The binder covers a largely hydrophobic surface of bacterial V-type ATP synthase subunit F, where a few strands lie between helices and acidic side chains dot the rim.

The target sequence: MAVITDAETATGFRLAGVEVHEASDPQAALPHLRALVAADYGLVAVNESLLKGTEDEVSRLMRDRDLPIIIPFPAPQEHLESGEDYIARLVKEHIGFYVKLR

The starting binder, a 91-residue minibinder: SKRKKKVLREFLEVLEKADSRTAVIGLVILKPFLKEVPEDLGLSPEKVEEAQQAIIEAMEELAEAGDFDSEEAKEAAARSKRAVEKALDSD

Modelled complex:
Amino acid sequence: MAVITDAETATGFRLAGVEVHEASDPQAALPHLRALVAADYGLVAVNESLLKGTEDEVSRLMRDRDLPIIIPFPAPQEHLESGEDYIARLVKEHIGFYVKLR
Amino acid sequence: SKRKKKVLREFLEVLEKADSRTAVIGLVILKPFLKEVPEDLGLSPEKVEEAQQAIIEAMEELAEAGDFDSEEAKEAAARSKRAVEKALDSD
């Protein structure tokens, strides 16, 4: 598997032994995605902000292909979120809103 | 296919090695991945649902730990990995 994401998120994936390609905007991410599609990966995970405005190009790239499976994931909001706030938001978004009673 | 099973093994290794922040992101990615490839992994709908529930519980435990660098968070991540592995093991 490989990951295309921002520099902050990239560090944790690298330390876990994952191939990571950093990009700061969708136009910088697109060449990485093309290379990974050509390189026979099973999964490419992408910071969702790096796919904005390239959806048609990605669809053309993946025409006639089963792999890689491309999975977007949410990005932290740079100046509005701590790392802990980001993780709490990811959990809330994926399991619904919970009110802790205890 | 062998490629998709290799990806699943890679995910489980990431969950084992990652800090809690990266582990939560990994779980967020793994959840839809299992829905994309259940037949290729030999997973019944029931096993996919069990794995999905285990992923949700793992994310809840990691969020409740609060301090992702704490020993409690590290233990939650390890339990989460084992729970996901167990749910995916059809044998």
């Amino acid at each position: 598997m490989a990951v295309i994401t921002d520099a902050e998120t990239a560090t944790g994936f690298r330390l876990a032994g994952v191939e990571v390609h950093e990009a700061s905007d969708p136009q910088a991410a697109l060449p990485h995605l093309r290379a990974l599609v050509a390189a026979d990966y099973g999964l490419v995970a992408v910071n969702e902000s790096l796919l904005k405005g390239t959806e048609d190009e990605v669809s053309r790239l993946m025409r006639d292909r089963d792999l890689p499976i491309i999975i977007p994931f949410p990005a932290p909001q740079e100046h509005l979120e701590s790392g802990e706030d980001y993780i709490a938001r990811l959990v809330k978004e994926h399991i619904g809103f919970y009110v802790k009673l205890r | 296919s062998k490629r998709k099973k290799k990806v699943l093994r890679e995910f489980l290794e990431v969950l084992e090695k990652a800090d809690s922040r990266t582990a939560v992101i990994g779980l967020v990615i793994l959840k839809p991945f299992l829905k994309e490839v259940p037949e290729d992994l030999g997973l019944s709908p029931e096993k996919v649902e069990e794995a999905q529930q285990a992923i949700i519980e793992a994310m809840e435990e990691l969020a409740e730990a609060g301090d992702f660098d704490s020993e409690e968070a590290k233990e939650a991540a390890a339990r989460s990995k084992r729970a996901v592995e167990k749910a995916l093991d059809s044998d």

Every structure and binding effect here is inferred by computation, not observed in an experiment. Each round changes the baseline, the best binder so far.

## Round 1: the loop after helix 1

What does Ala18Asn do to the binder? It is predicted to destabilize the complex severely. The alanine only grazes the target's Ala16, and with asparagine no reliable pose emerges. A polar amide may suit this nonpolar spot poorly, or it may disturb the binder's loop.

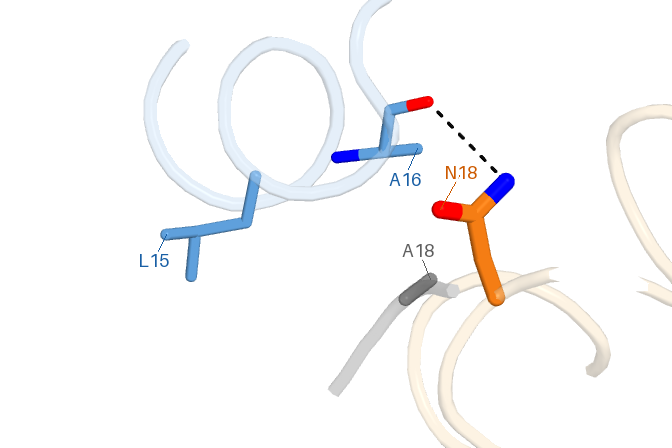
Ala18Asn near the target's Leu15 and Ala16, with the old side chain gray, the new one orange and target residues blue. These views use one predicted model apiece and draw its polar contacts as dashes; the text follows the consensus of the predictions, so the two can differ.

## Round 2: early in helix 2

How does Arg21Phe fare? It ranks lower than the baseline. The arginine lies against the target's Ile87, whereas the ring meets Pro76, Gly83 and Tyr86. Elsewhere, the binder's Glu10 and Pro32 lose their target contacts, so accommodating the rigid ring may shift the binder.

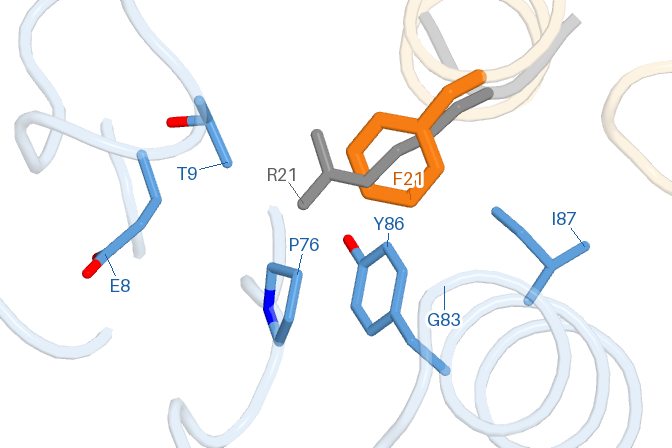
Arg21Phe with the target's Pro76, Gly83, Tyr86 and Ile87.

## Round 3: a loop and helix 3

What about Ala18Leu + Ile56Asp? The pair is predicted to stabilize the complex and becomes the baseline. Leu18 reaches the target's Phe13, which the alanine does not, while Asp56 stays against the target's Ile95. Covering an aromatic ring with leucine is a plausible source of the gain, though neither change is tested alone.

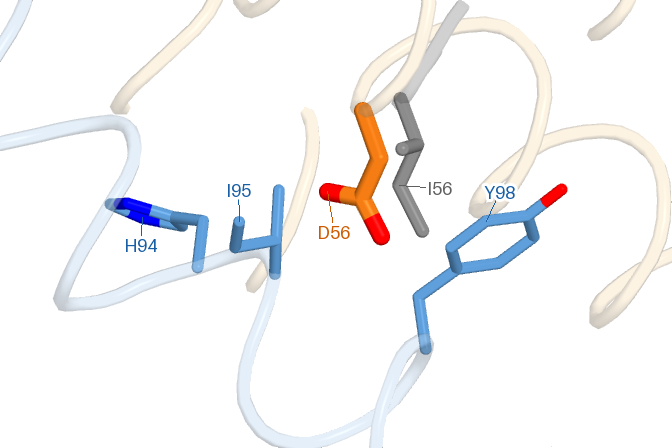
Ile56Asp beside the target's His94, Ile95 and Tyr98.

## Round 4: facing the strands

Where does Phe33Leu leave the design? It scores above the baseline and is carried forward. Leucine keeps the ring's contacts with the target's Leu43 and Ile69 but gives up Ile71, while the binder's Arg21 picks up the target's Tyr86. The smaller side chain may settle more comfortably among these branched residues.

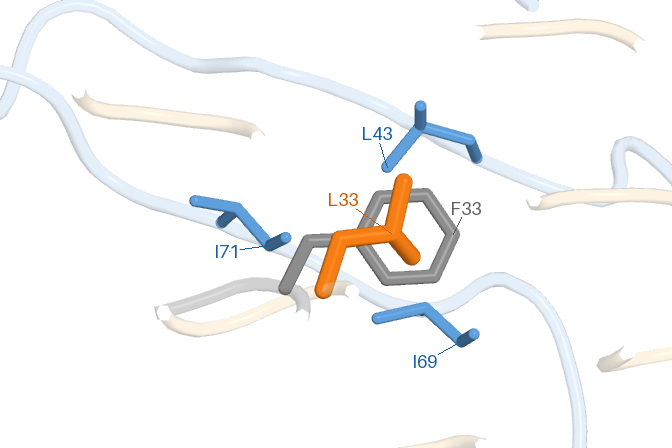
Phe33Leu against the target's Leu43, Ile69 and Ile71.

## Round 5: helix 1 and a distant loop

What follows from Arg3Leu + Gly66Thr? The design ranks lower. Leu3 still touches the target's Leu67 but cannot form the arginine's salt bridge to the target's Asp40. Thr66 loses the glycine's faint contact with the target's Glu84 and may also strain the loop, so either change could be responsible.

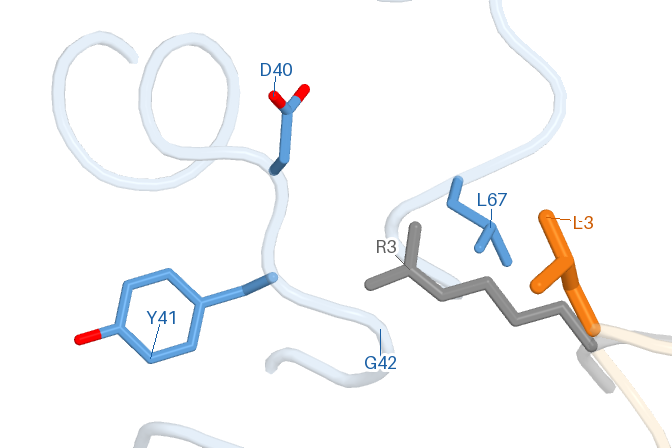
Arg3Leu near the target's Asp40 and Leu67.

## Round 6: loops and helix 2

How does the binder take Leu18Arg + Arg21Leu + Lys35Ala + Phe68Leu? It scores far below the baseline. Arg18 gives up the target's Phe13, and Ala35 gives up its Tyr98. Leu21 keeps the arginine's partners, while Leu68 adds the target's Gly83 to Ile87. The loss fits a preference for a nonpolar residue at position 18, without isolating it.

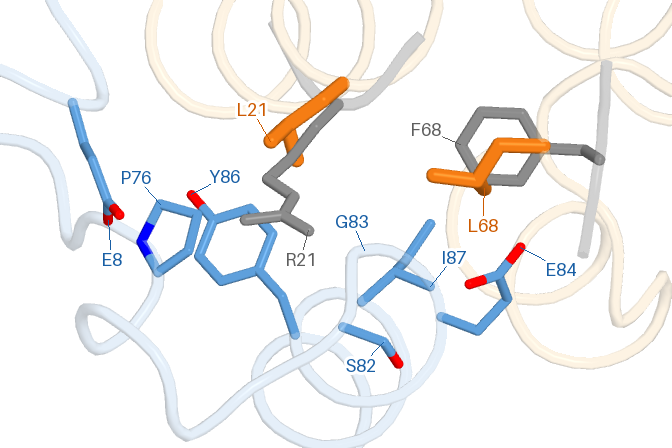
Arg21Leu and Phe68Leu around the target's Pro76, Gly83, Tyr86 and Ile87.

## Round 7: nonpolar substitutions

What is the effect of Lys4Ile + Leu33Phe + Leu62Val + Phe68Leu? The set is predicted to destabilize the complex. Ile4 preserves the packing on the target's Leu67 and Ile69 but forfeits the salt bridge to its Asp66. Phe33 regains the target's Ile71, Leu68 adds its Gly83 and Tyr86, and Val62 remains marginal. The lost charge pair and the reversal of round 4 are both possible causes.

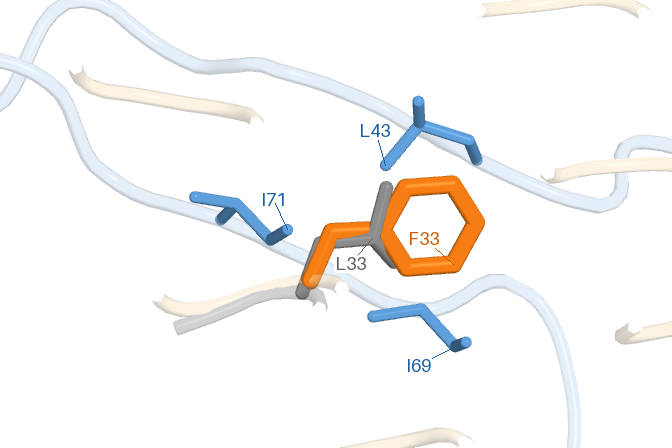
Leu33Phe with the target's Leu43, Ile69 and Ile71.

## Round 8: around helices 2 and 3

And Arg21Phe + Thr22Val + Asp56Lys + Gly66Leu? Together they rank lower. Phe21 keeps the target's Pro76 and Tyr86, Val22 keeps its Gly12 and Phe13, and Lys56 loses only a slight touch on its Ile95. Leu66 adds nothing. These contacts explain little, although Arg21Phe also ranks lower alone in round 2.

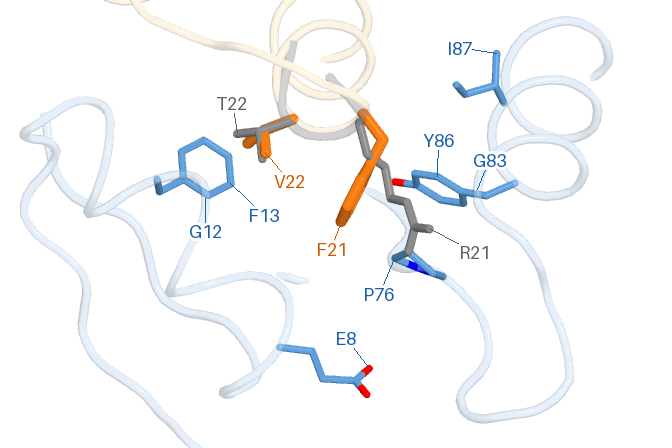
Arg21Phe and Thr22Val near the target's Gly12, Phe13, Pro76 and Tyr86.

## Round 9: within helix 3

Does Leu62His matter? It scores below the baseline. The leucine merely brushes the target's Ile87, and histidine makes no lasting contact. The binder's Val28 also leaves the target's Leu90, hinting that the polar ring disturbs the binder's own packing.

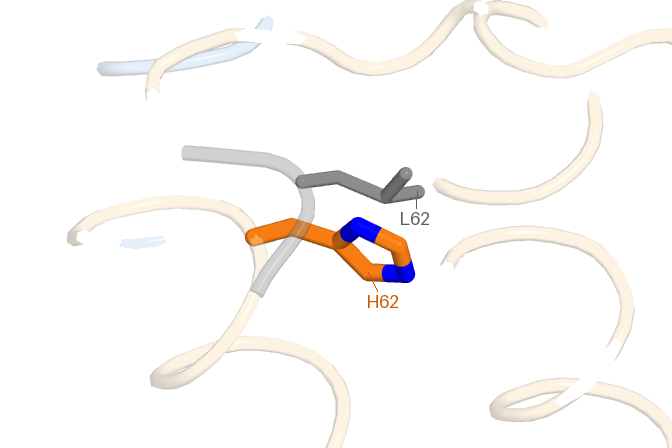
Leu62His, with no target residue near enough to draw.

## Round 10: the middle of helix 2

What happens with Ile29Glu? The design ranks far lower. The isoleucine nestles among the target's Ala45, Ile71 and Phe73, and with glutamate no convincing pose is found. Burying a carboxylate there would likely cost its surrounding water without supplying a charged partner.

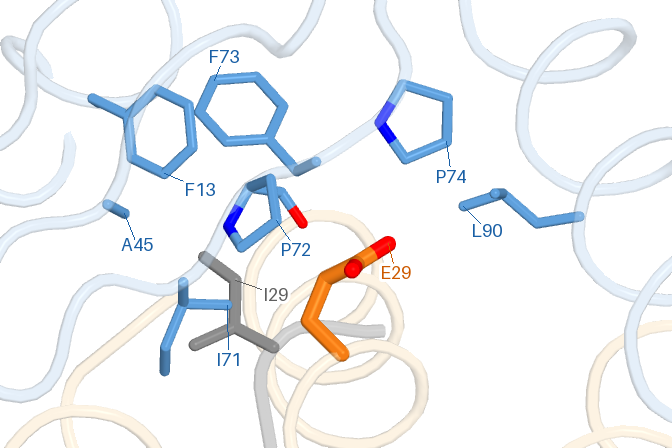
Ile29Glu among the target's Phe13, Ala45, Ile71 and Phe73.

## Round 11: just before helix 2

How does Asp19Pro compare? It ranks about level with the baseline and is not kept. Proline touches the target's Gly12 and Leu15, where the aspartate has no regular partner, and the binder's Arg21 trades the target's Tyr86 for Gly83. The added packing brings no predicted benefit.

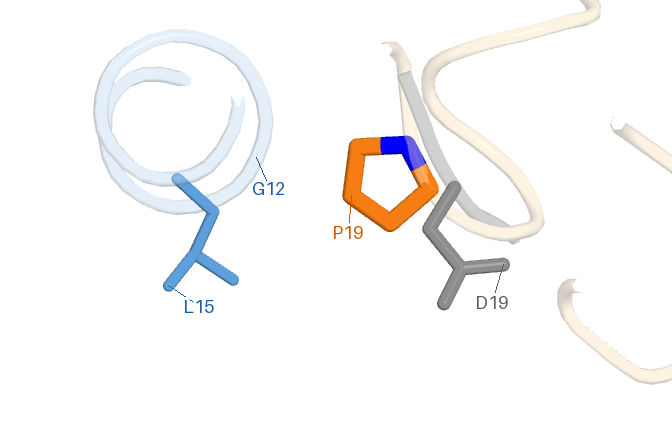
Asp19Pro beside the target's Gly12 and Leu15.

## Round 12: two helices and their loops

What comes of Pro32Arg + Val37Ile + Gln53Arg + Asp67Pro? The combination is predicted to stabilize the complex and becomes the baseline.

Arg32 keeps the proline's contact with the target's Ile71 and adds a salt bridge to Glu48, plus hydrogen bonds to His94 and the backbone of Pro72. The neighbouring binder residue Lys31 gains a hydrogen bond to the His94 backbone. Ile37 reaches the target's Ile69, which the shorter valine misses.

Pro67 removes a negative charge close to the target's Glu84 and rests on both Glu84 and Ile87, while position 53 stays out of contact. Better charge matching and new packing may each contribute, but their shares cannot be separated.

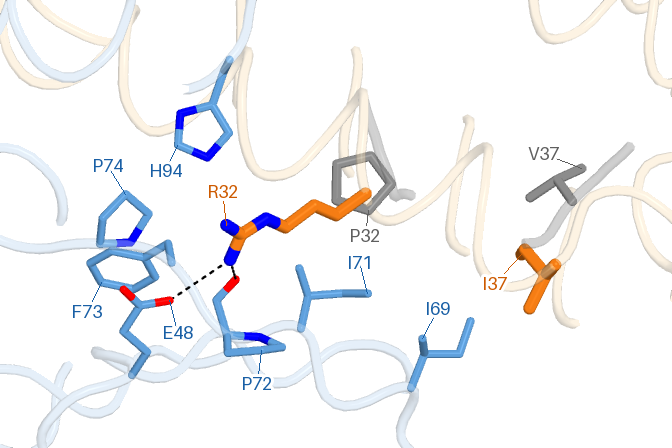
Pro32Arg and Val37Ile with the target's Glu48, Ile69, Ile71, Pro72 and His94.

## Round 13: the end of helix 2

What does the charge reversal Glu36Lys bring? The design scores about the same, so the baseline stands. Lysine keeps the target's Ile71, adds Ile69 and hydrogen-bonds to the Ile70 backbone. Such a bond may simply replace one to water.

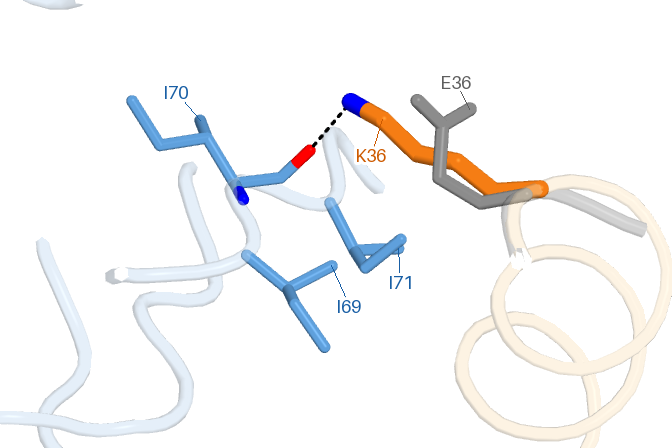
Glu36Lys along the target's Ile69, Ile70 and Ile71.

## Round 14: helices 1 and 3

Where does Val7Ile + Gln52Lys land? It scores below the baseline. Ile7 keeps the target's Gly42 but exchanges Leu43 for Leu67 and Ile69, and position 52 has no steady contact either way. The binder's Asp40 now sits near the target's Asp66, so a shift that brings like charges together may be the cost.

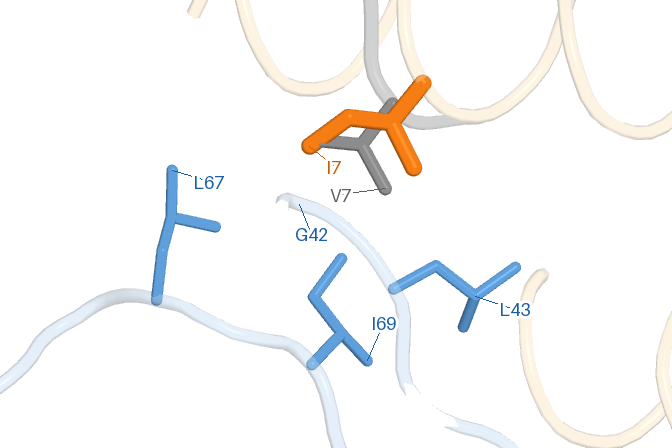
Val7Ile near the target's Gly42, Leu43, Leu67 and Ile69.

## Round 15: helix 1 and positions 36 and 37

How about Arg3Thr + Lys4Met + Glu36Pro + Ile37Val? These changes are predicted to destabilize the complex. Thr3 stays on the target's Leu67, but Met4 loses both that residue and the salt bridge to its Asp66. Pro36 and Val37 let go of the target's Ile71 and Ile69, respectively. Any of these losses could matter.

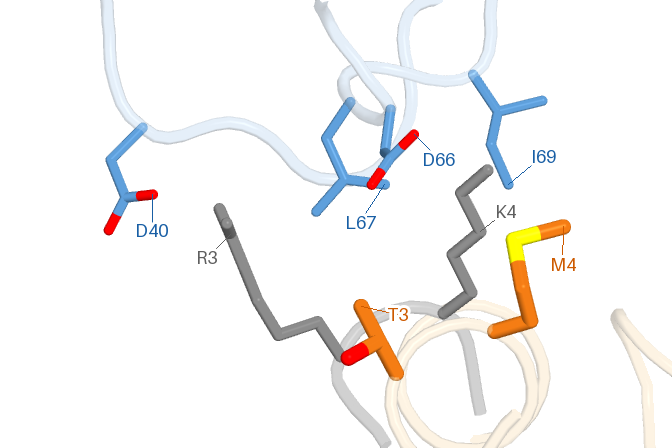
Lys4Met and Arg3Thr facing the target's Asp40, Asp66, Leu67 and Ile69.

## Round 16: helices 3 and 4

What does Glu60Met + Ser70Glu do? It leaves the ranking essentially unchanged and is not adopted. Met60 keeps the target's Ile95 and adds Phe97, while position 70 stays off the interface. Extra nonpolar contact at this edge appears to count for little.

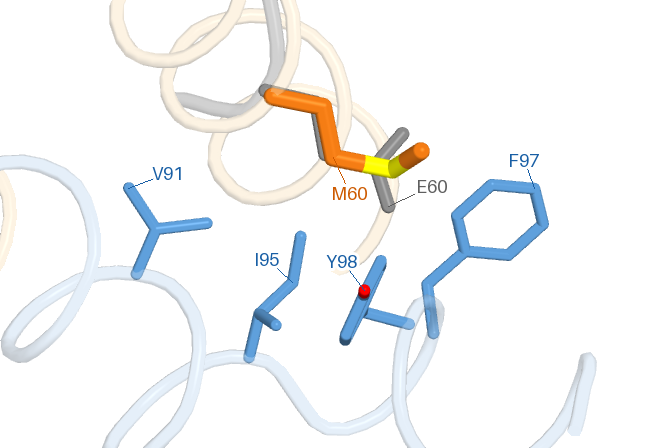
Glu60Met beside the target's Ile95 and Phe97.

## Round 17: leaving helix 2

What is the result of Glu36Lys + Pro38Ala? It scores on a par with the baseline, which stays. Lys36 repeats its contacts from round 13, and neither proline nor alanine at position 38 engages the target. Again the extra hydrogen bond yields no predicted gain.

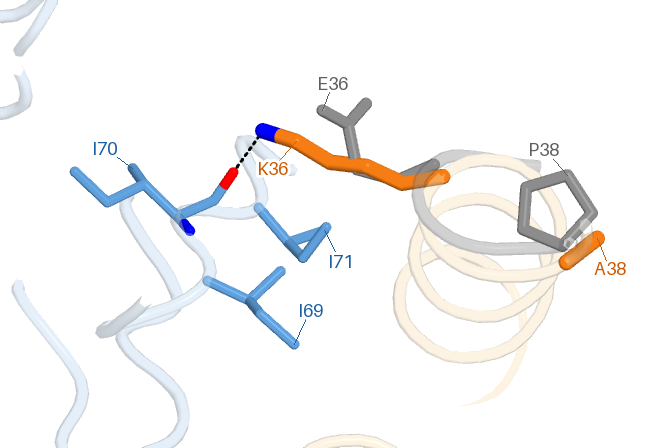
Glu36Lys and Pro38Ala, with the target's Ile69, Ile70 and Ile71.

## The resulting binder

The best design comes from round 12 and carries Ala18Leu + Pro32Arg + Phe33Leu + Val37Ile + Gln53Arg + Ile56Asp + Asp67Pro. It ranks far higher than the start, and its interface is predicted with confidence.

Its sequence: SKRKKKVLREFLEVLEKLDSRTAVIGLVILKRLLKEIPEDLGLSPEKVEEAQRAIDEAMEELAEAGPFDSEEAKEAAARSKRAVEKALDSD

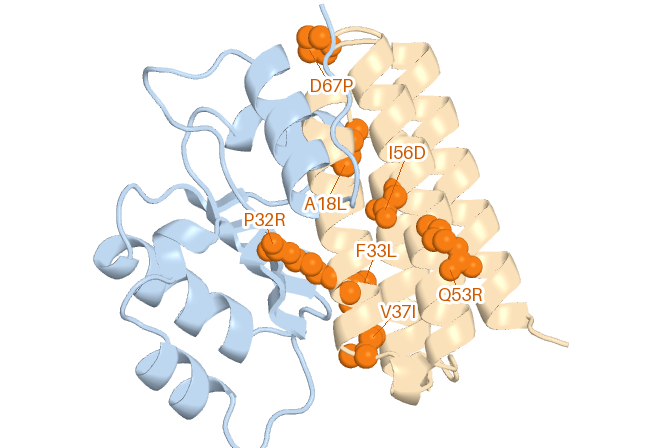
The final complex, with the target pale blue, the binder pale orange and side chains that differ from the start as orange spheres.

## What this target wants

The predictions favor a nonpolar centre built on binder helix 2. Ile25 and Ile29 cover the target's Phe13 and Phe73, with Leu18 also on Phe13. Leu33 and Ile37 meet its Ile69, and leucine is preferred to phenylalanine at position 33. On the flanks, the binder's Val7 and Phe11 cover the target's Leu43, while Met59 and Ala63 cover its Val91.

At the rim, the favored designs pair binder Lys4 with the target's Asp66 and binder Arg32 with its Glu48, and place an uncharged Pro67 by its Glu84. The evidence for these comes only from grouped changes.

The predictions argue against glutamate at binder position 29, asparagine and perhaps arginine at 18, phenylalanine at 21 and histidine at 62. Additional contacts from positions 19, 36 and 60 bring no computed advantage.